Researcher: The residue that catches the eye on this target, an acylphosphatase from a Spirochaetota bacterium, is a phenylalanine in a loop, with an arginine close behind it. Here are the sequences.

Target: MPGVRKHLIIRGRVQGVFYRVSFQERAFALDVTGWVKNNYEGSVEAVIEGSEGSIDKLIKWCYHGPRGASVTDVEVKSEEHTGSFNTLSIKHGGW

Starting binder, a minibinder of 85 residues: ESIFDIFDEDDVENLASIDSIEIFRAVARSLARYLRRKGRYDLALAVLEALDEASSSRSSRLSRRERRNLVRRLRRIIEEVRRSQ

Predicted complex (target, then binder):
Amino acid sequence: MPGVRKHLIIRGRVQGVFYRVSFQERAFALDVTGWVKNNYEGSVEAVIEGSEGSIDKLIKWCYHGPRGASVTDVEVKSEEHTGSFNTLSIKHGGW
Amino acid sequence: ESIFDIFDEDDVENLASIDSIEIFRAVARSLARYLRRKGRYDLALAVLEALDEASSSRSSRLSRRERRNLVRRLRRIIEEVRRSQ
Repeated sequence: MPGVRKHLIIRGRVQGVFYRVSFQERAFALDVTGWVKNNYEGSVEAVIEGSEGSIDKLIKWCYHGPRGASVTDVEVKSEEHTGSFNTLSIKHGGW
Repeated sequence: ESIFDIFDEDDVENLASIDSIEIFRAVARSLARYLRRKGRYDLALAVLEALDEASSSRSSRLSRRERRNLVRRLRRIIEEVRRSQ
């Protein structure tokens, strides 16, 4: 069965709290691939692929995040699965 | 790649505030993974040994003494890497 792909925007006090490294560790444990990055405006953005169950578990965690985070919103958009990722990478914000 | 591709400046400044073994584990494993990619197997091992020492506690939280010791060790390693870049 093909997996699922989700595009996430995570808002709140989510930068400076080790959200990206915690996200990555959780994704590795769930065999979820993709990327996660800090956006300039303060959100954390991710694109993730994996089994439906693993993706659901990771998104559920995203609503809480690591200790110290204060998540106010998780925007989730479904996308067409591509299978293009080999790992879960932390991306630089691009500046 | 630089260590700042994994940790931005806010993350490095906030190492002292880590009081969760889960967060410390994530930071330590991410740093060790980076150090292995840079060929610094000695430092990667040192990071993982610090994690093992912290994980001997049954608590999900670090004691104040444990936190202080572990943060000091991680900071020293991060600063050594930054100076070598």

How does the starting design treat that phenylalanine?

Modeller: It crowds around it. Target Phe18 is packed by binder Asp11, Asn14 and Leu15 on helix 1, Ile18 in the next loop, and Ile23 and Val27 on helix 2. Charge surrounds this patch: binder Asp8 and Asp11 form salt bridges with target Arg20, Asp19 with target Arg67, and Arg29 and Arg33 with target Glu25. Binder Phe7, Ala26 and Ser30 pack on target Val21. All of this is computed, not measured: the structures are models, and every verdict on binding rests on a score for the predicted interface.

Researcher: Trial 1 is F7Y + S30K, one mutation in the loop before helix 1 and one on helix 2. Statement: the pair would impair recognition of the target. True?

Modeller: True; recognition is predicted to be far worse, so the starting design remains the current lead. Phe7 and Ser30 both pack on target Val21 beforehand. Afterwards the model settles on no trustworthy pose, so there are no new contacts to read. A charged lysine may suit nonpolar Val21 poorly, but the mutations come together and neither can be blamed alone.

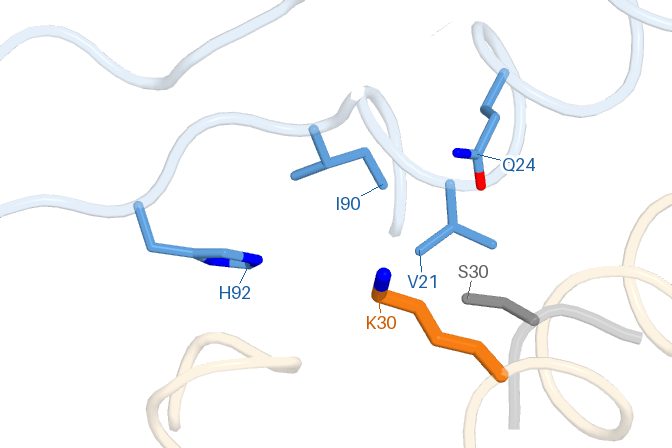
Close-up of S30K with target Val21, Gln24, Ile90 and His92; the old side chain is gray, the new one orange and the target's residues blue. Dashes in these pictures mark polar contacts in a single prediction; the text goes by what most predictions agree on, which may be fewer bonds.

Researcher: Trial 2 is D8H + V27A, again in that loop and on helix 2. Is it likely to strengthen binding?

Modeller: No, it probably weakens it a great deal, and the lead is unchanged. Asp8 starts with a salt bridge to target Arg20, and Val27 packs on target Phe18. The model again gives no reliable pose. Losing a negative charge beside Arg20 and trimming a nonpolar side chain beside Phe18 could each hurt; the trial can't separate them.

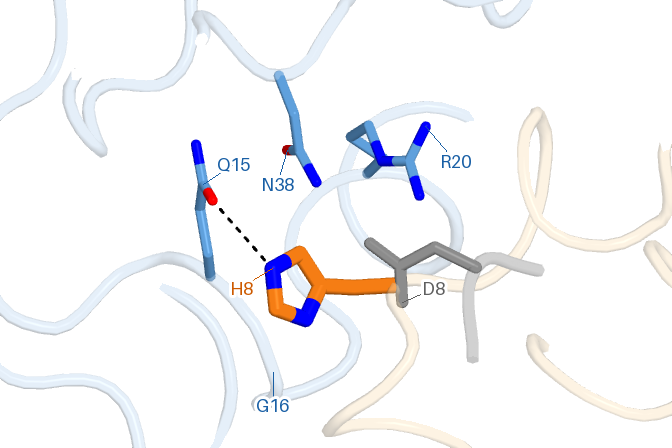
Close-up of D8H with target Gln15, Gly16, Arg20 and Asn38.

Researcher: Trial 3 is D11E, on helix 1. Does this variant enhance binding of the binder to the target?

Modeller: Yes, the prediction is far better binding, and D11E becomes the current lead. Asp11 packs on target Phe18 and pairs with target Arg20. Glu11 keeps both, also packs on target Gly16, and hydrogen-bonds to the backbone of Phe18. Asp8 gains a hydrogen bond to the backbone of Gly16, while Asp19 loses its salt bridge with target Arg67. The likely reason is reach: glutamate has the same charge on a longer side chain.

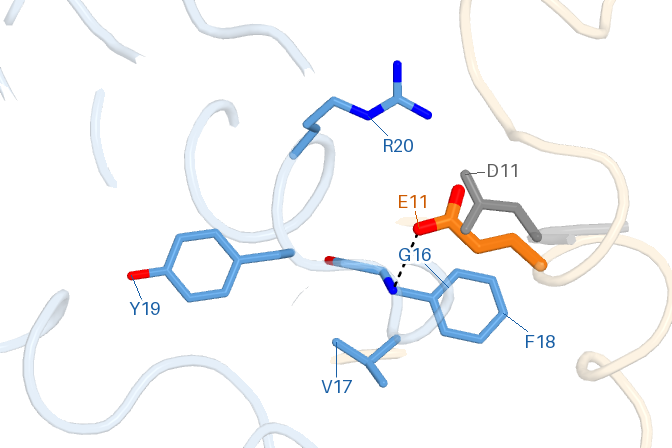
Close-up of D11E with target Gly16, Val17, Phe18, Tyr19 and Arg20.

Researcher: Trial 4 puts F7Y alone on that lead. Is binding to the target tightened or loosened?

Modeller: Loosened, by the look of the prediction, so Phe7 stays. Tyr7 still packs on target Phe18 and Val21, as Phe7 does in this lead, but binder Asn14 no longer packs on Phe18. The added hydroxyl may be unwelcome among nonpolar contacts. So F7Y looks unfavorable by itself, though how much S30K adds to the first trial's loss stays open.

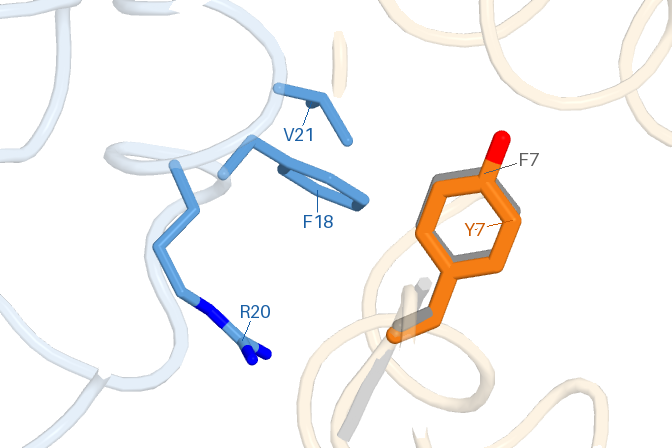
Close-up of F7Y with target Phe18, Arg20 and Val21.

Researcher: Trial 5 is F4Y, near the start of the chain. Is this variant expected to keep, gain or lose binding to the target?

Modeller: It is likely to keep it, at about the same level, and the mutation isn't carried forward. Phe4 only grazes target His92, and Tyr4 has no steady contact with the target. With so little at stake there, a small effect is unsurprising.

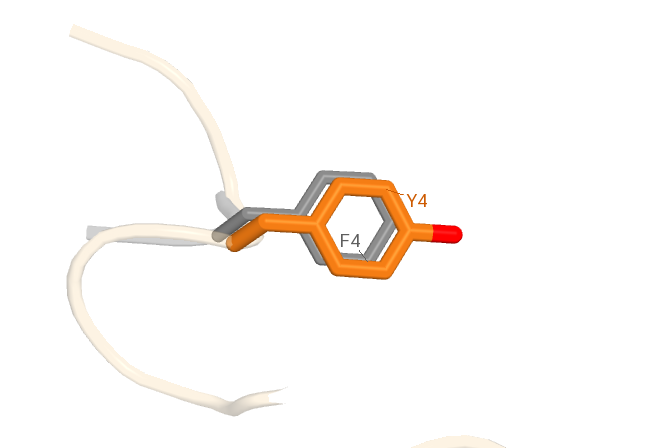
Close-up of F4Y, with no target residue near enough to be drawn.

Researcher: Trial 6 goes back to helix 1 with E11Q. Statement: it would impair recognition of the target. True?

Modeller: True; the predicted loss is large, and Glu11 stays. Gln11 still packs on target Phe18, but a hydrogen bond replaces the salt bridge with target Arg20, and the packing on Gly16 and the hydrogen bond to Phe18's backbone go. Phe7 also leaves Val21, and Asp8 loses its bond to Gly16's backbone; a new hydrogen bond from Asp5's backbone to target His92 doesn't make up for it. Glutamine is about glutamate's size, so the missing charge is the likely culprit.

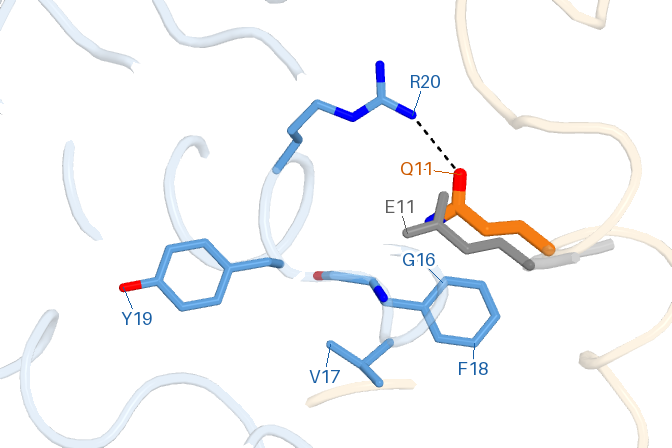
Close-up of E11Q with target Gly16, Val17, Phe18, Tyr19 and Arg20.

Researcher: Trial 7 is S30A, on helix 2. Is it likely to strengthen binding?

Modeller: Yes, likely: the prediction is plainly better, and the current lead now carries D11E and S30A. Residue 30 packs on target Val21 before and after, while Asn14 gives up its packing on Phe18. Alanine has no hydroxyl, which probably suits a nonpolar neighbor better.

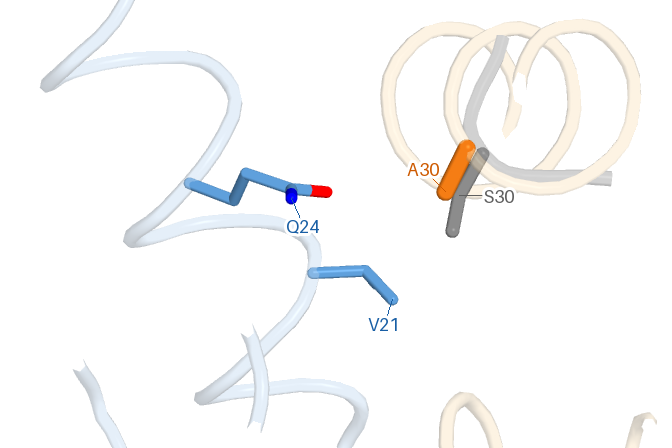
Close-up of S30A with target Val21 and Gln24.

Researcher: Trial 8 is E11D, the original residue in the new lead. Does it enhance binding?

Modeller: No, it is predicted to reduce it, though less drastically than E11Q does. Asp11 keeps the packing on target Phe18 and the salt bridge with Arg20. It loses Gly16 and the hydrogen bond to Phe18's backbone, while Asn14 regains its packing on Phe18. The charge is unchanged, so the shorter side chain is the likely reason.

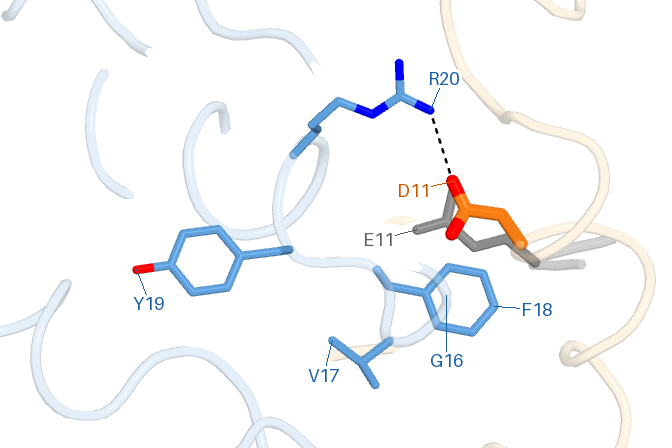
Close-up of E11D with target Gly16, Val17, Phe18, Tyr19 and Arg20.

Researcher: Trial 9 is F4Y + E11N. Is binding tightened or loosened?

Modeller: Loosened, and heavily, by the prediction; neither mutation is kept. Tyr4 still just grazes target His92, but Asn11 has no steady contact with the target. Phe7 loses Val21, and Asn14 picks up Phe18. Asparagine is both shorter and uncharged. F4Y alone changes little in the earlier lead, so suspicion falls on E11N, without proof.

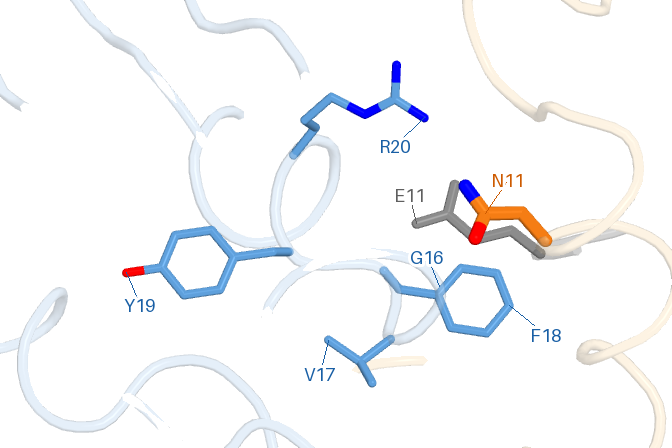
Close-up of E11N with target Gly16, Val17, Phe18, Tyr19 and Arg20.

Researcher: Trial 10 is D10E, the neighboring position. Would it keep, gain or lose binding?

Modeller: It would probably keep it, with a result about level with the lead, which stands. Asp10 brushes target Gly16, whereas Glu10 packs on it. Phe7 adds packing on Phe18, and binder Arg61 no longer sits close to the like charge of target Arg67. These look like gains, yet the prediction barely moves, and the contacts don't explain why.

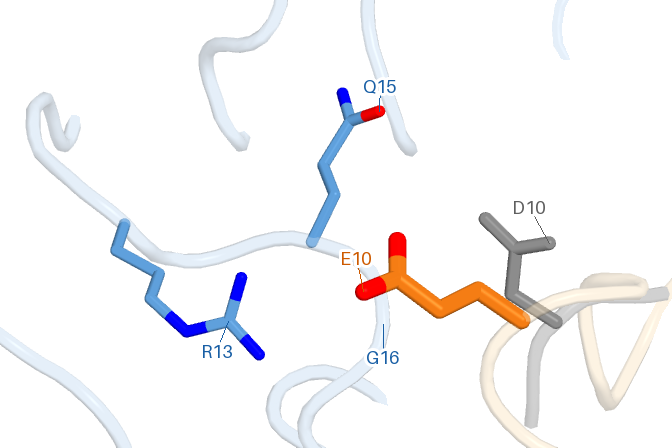
Close-up of D10E with target Arg13, Gln15 and Gly16.

Researcher: Trial 11 is E11Y. Statement: it would impair recognition. True?

Modeller: True, and severely, in the prediction, so Glu11 stays. Tyr11 keeps no steady contact with the target, losing the salt bridge with Arg20, the hydrogen bond to Phe18's backbone and the packing. Asn14 packs on Phe18 instead. An aromatic ring brings bulk but no charge for Arg20.

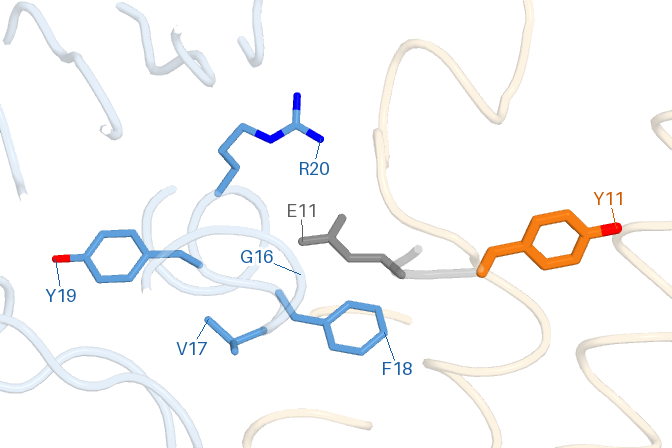
Close-up of E11Y with target Gly16, Val17, Phe18, Tyr19 and Arg20.

Researcher: Trial 12 is E11V. Is that likely to strengthen binding?

Modeller: No, it probably weakens it greatly, and it is dropped. Val11 does pack on target Phe18, and Asn14 joins it, but the polar contacts with Phe18's backbone and Arg20 are gone, as is the packing on Gly16. Arg61 also moves away from target Arg67, with no visible benefit. Nonpolar contact alone doesn't seem to replace the charge.

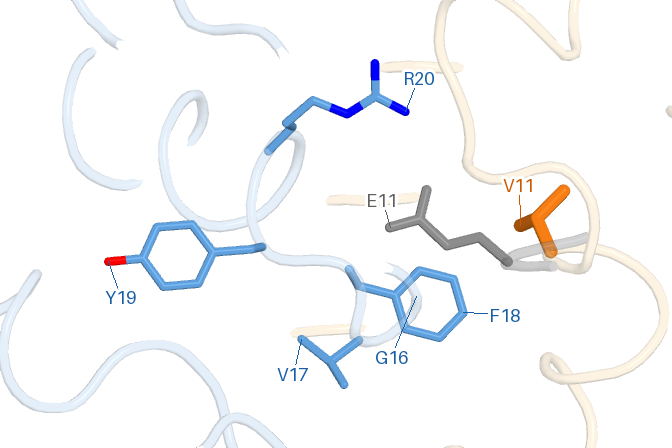
Close-up of E11V with target Gly16, Val17, Phe18, Tyr19 and Arg20.

Researcher: Trial 13 is R33F, further along helix 2. Does it enhance binding?

Modeller: No, the model expects plainly weaker binding, so Arg33 stays. Arg33 hydrogen-bonds to target Gln24, pairs with target Glu25 and packs on target Phe28. Phe33 keeps only Phe28. Ile6 gains packing on target Ile90, and Asn14 loses a hydrogen bond to Gly16's backbone. The probable cost is the positive charge facing Glu25.

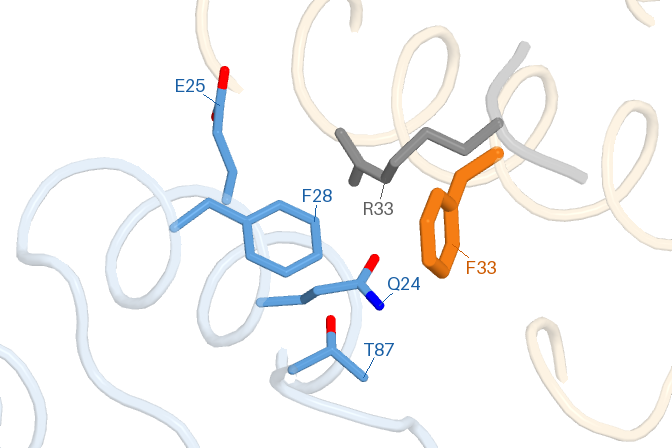
Close-up of R33F with target Gln24, Glu25, Phe28 and Thr87.

Researcher: Trial 14 is A16G + L48E, on helices 1 and 3. Is binding tightened or loosened?

Modeller: Tightened, by the prediction, and plainly so. Both mutations join the current lead, which now has D11E, S30A, A16G and L48E. Neither position has steady contact with the target before or after. Arg29 gains packing on target Glu25, while Asn14 loses its hydrogen bond to Gly16's backbone. The contacts don't account for the gain, and neither mutation can claim it alone.

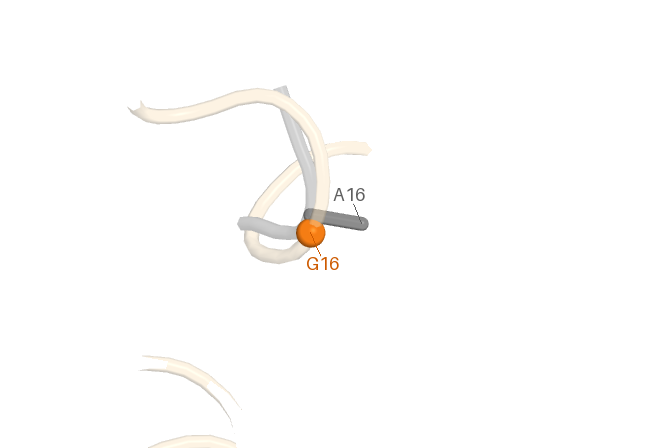
Close-up of A16G, with no target residue near enough to be drawn.

Researcher: Trial 15 is E11L. Keep, gain or lose?

Modeller: Lose, most likely, and by a wide margin. Leu11 packs on target Phe18 but gives up Gly16, the hydrogen bond to Phe18's backbone and the salt bridge with Arg20. As with valine, a nonpolar side chain offers nothing to Arg20's charge. The lead keeps Glu11.

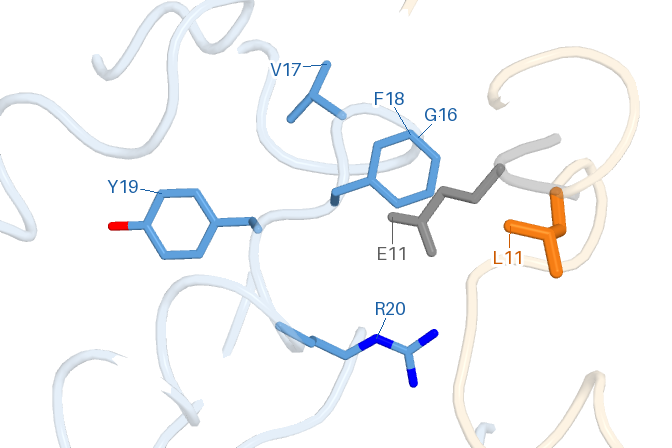
Close-up of E11L with target Gly16, Val17, Phe18, Tyr19 and Arg20.

Researcher: Trial 16 is E11P. Statement: it would impair recognition. True?

Modeller: True; the predicted impairment is large, and the lead holds. Pro11 has no steady contact with the target, and Leu15 loses its packing on Phe18. Asn14 gains packing there, and Asp19 regains its salt bridge with target Arg67, but neither rescues the prediction. Proline, too, lacks the charge that Glu11 offers Arg20.

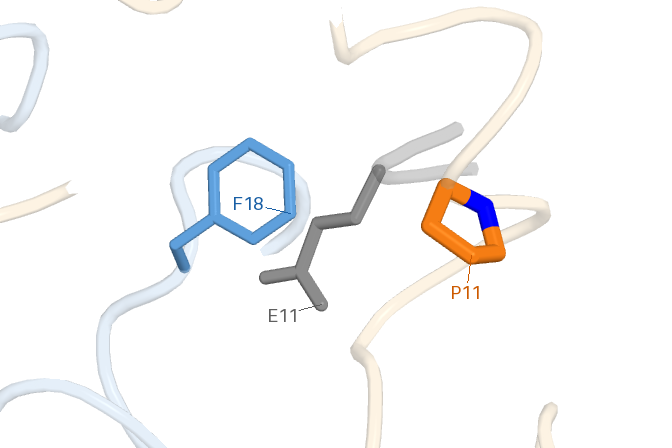
Close-up of E11P with target Phe18, the old binder laid onto the new pose.

Researcher: Trial 17 is I23V, on helix 2. Is it likely to strengthen binding?

Modeller: No, it is probably neutral, and Ile23 stays. Ile23 packs on target Phe18, Pro66 and Arg67; Val23 keeps the first two. Meanwhile Phe7 gains Phe18, Ala26 gains target Ser22, and Asp19 pairs with Arg67. Valine is slightly smaller but just as nonpolar, which may be why little changes.

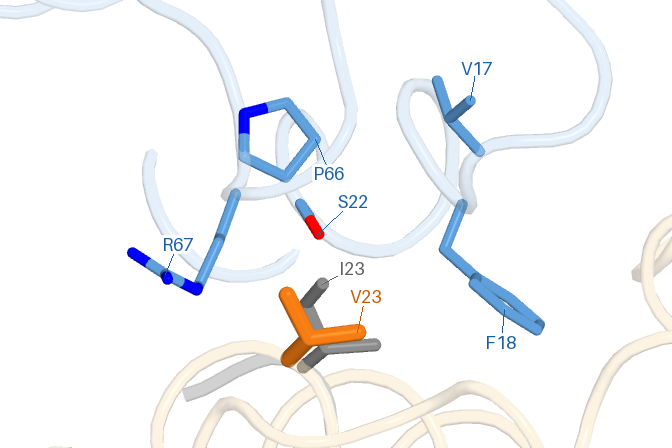
Close-up of I23V with target Val17, Phe18, Ser22, Pro66 and Arg67.

Researcher: Trial 18 is R29A, also on helix 2. Does it enhance binding?

Modeller: No, predicted binding is essentially unaltered, and Arg29 remains in the lead. Arg29 packs on target Glu25 and forms a salt bridge with it; Ala29 hardly reaches it. Arg33 also pairs with Glu25, which may be why this loss costs so little.

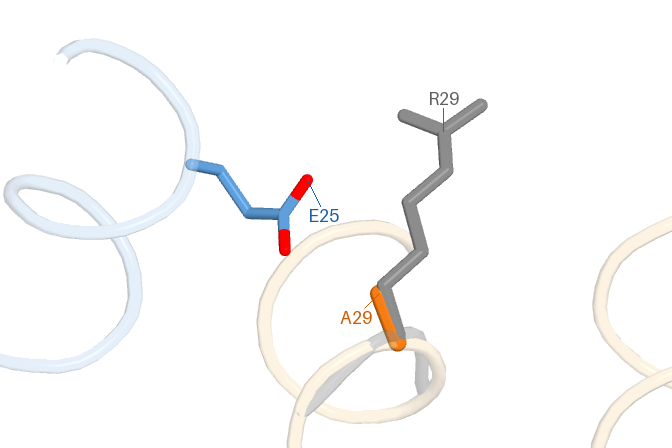
Close-up of R29A with target Glu25.

Researcher: Trial 19 tries F4Y again, now on the newer lead. Tightened or loosened?

Modeller: Seemingly neither; the prediction is about the same, and Phe4 stays. Neither side chain has steady contact with the target. Asp19 regains its salt bridge with Arg67, again without a clear benefit.

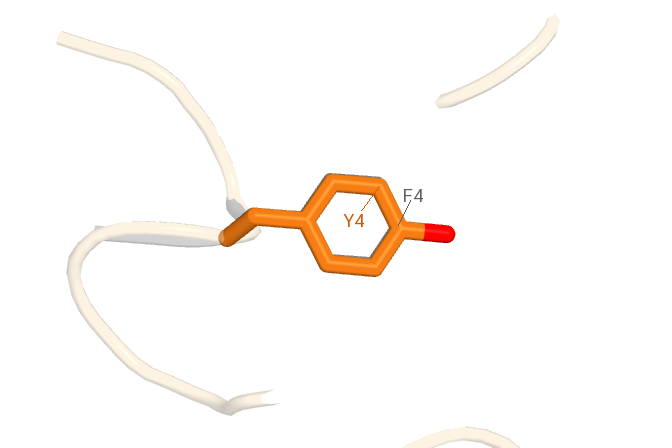
Close-up of F4Y in the later lead, with no target residue near enough to be drawn.

Researcher: Which design stands as the overall best?

Modeller: The lead from trial 14, carrying D11E, S30A, A16G and L48E. It is predicted to bind far better than the starting design.

Final binder: ESIFDIFDEDEVENLGSIDSIEIFRAVARALARYLRRKGRYDLALAVEEALDEASSSRSSRLSRRERRNLVRRLRRIIEEVRRSQ

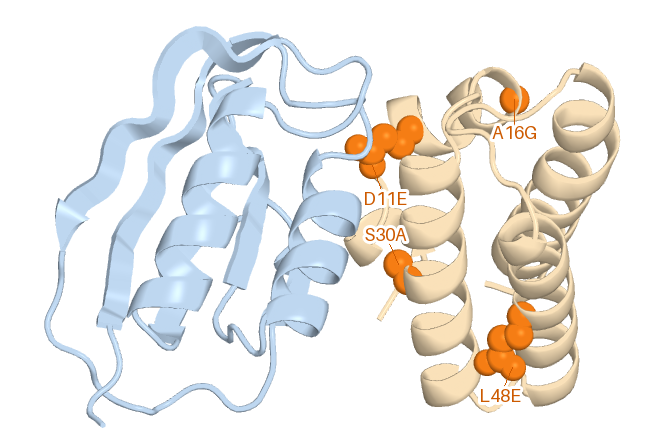
The whole final complex, target pale blue and binder pale orange, with the side chains that differ from the start as orange spheres.

Researcher: So what does this target want from a binder?

Modeller: The predictions favor a glutamate at binder position 11 above all. It needs negative charge for target Arg20 and enough length to reach Phe18's backbone as well. Aspartate is too short, glutamine lacks the charge, and tyrosine, valine, leucine and proline all fare far worse; asparagine does too, though tested only alongside F4Y.

Around target Phe18, nonpolar side chains at 15, 18, 23 and 27 form the pocket, and 23 tolerates valine. Next to target Val21, position 30 favors small, nonpolar alanine, and position 7 favors phenylalanine over tyrosine. Lysine at 30 is best avoided, with some doubt, since it is tried only with F7Y. Asp8 looks worth keeping for Arg20, though D8H is never separated from V27A. Arg33 should keep its positive charge for target Glu25, while Arg29 seems dispensable.

Counting contacts can mislead: the Asp19 salt bridge with Arg67 comes and goes without tracking the outcome. And A16G + L48E is a reminder that a predicted gain can come from positions that don't touch the target, for reasons the contacts leave open.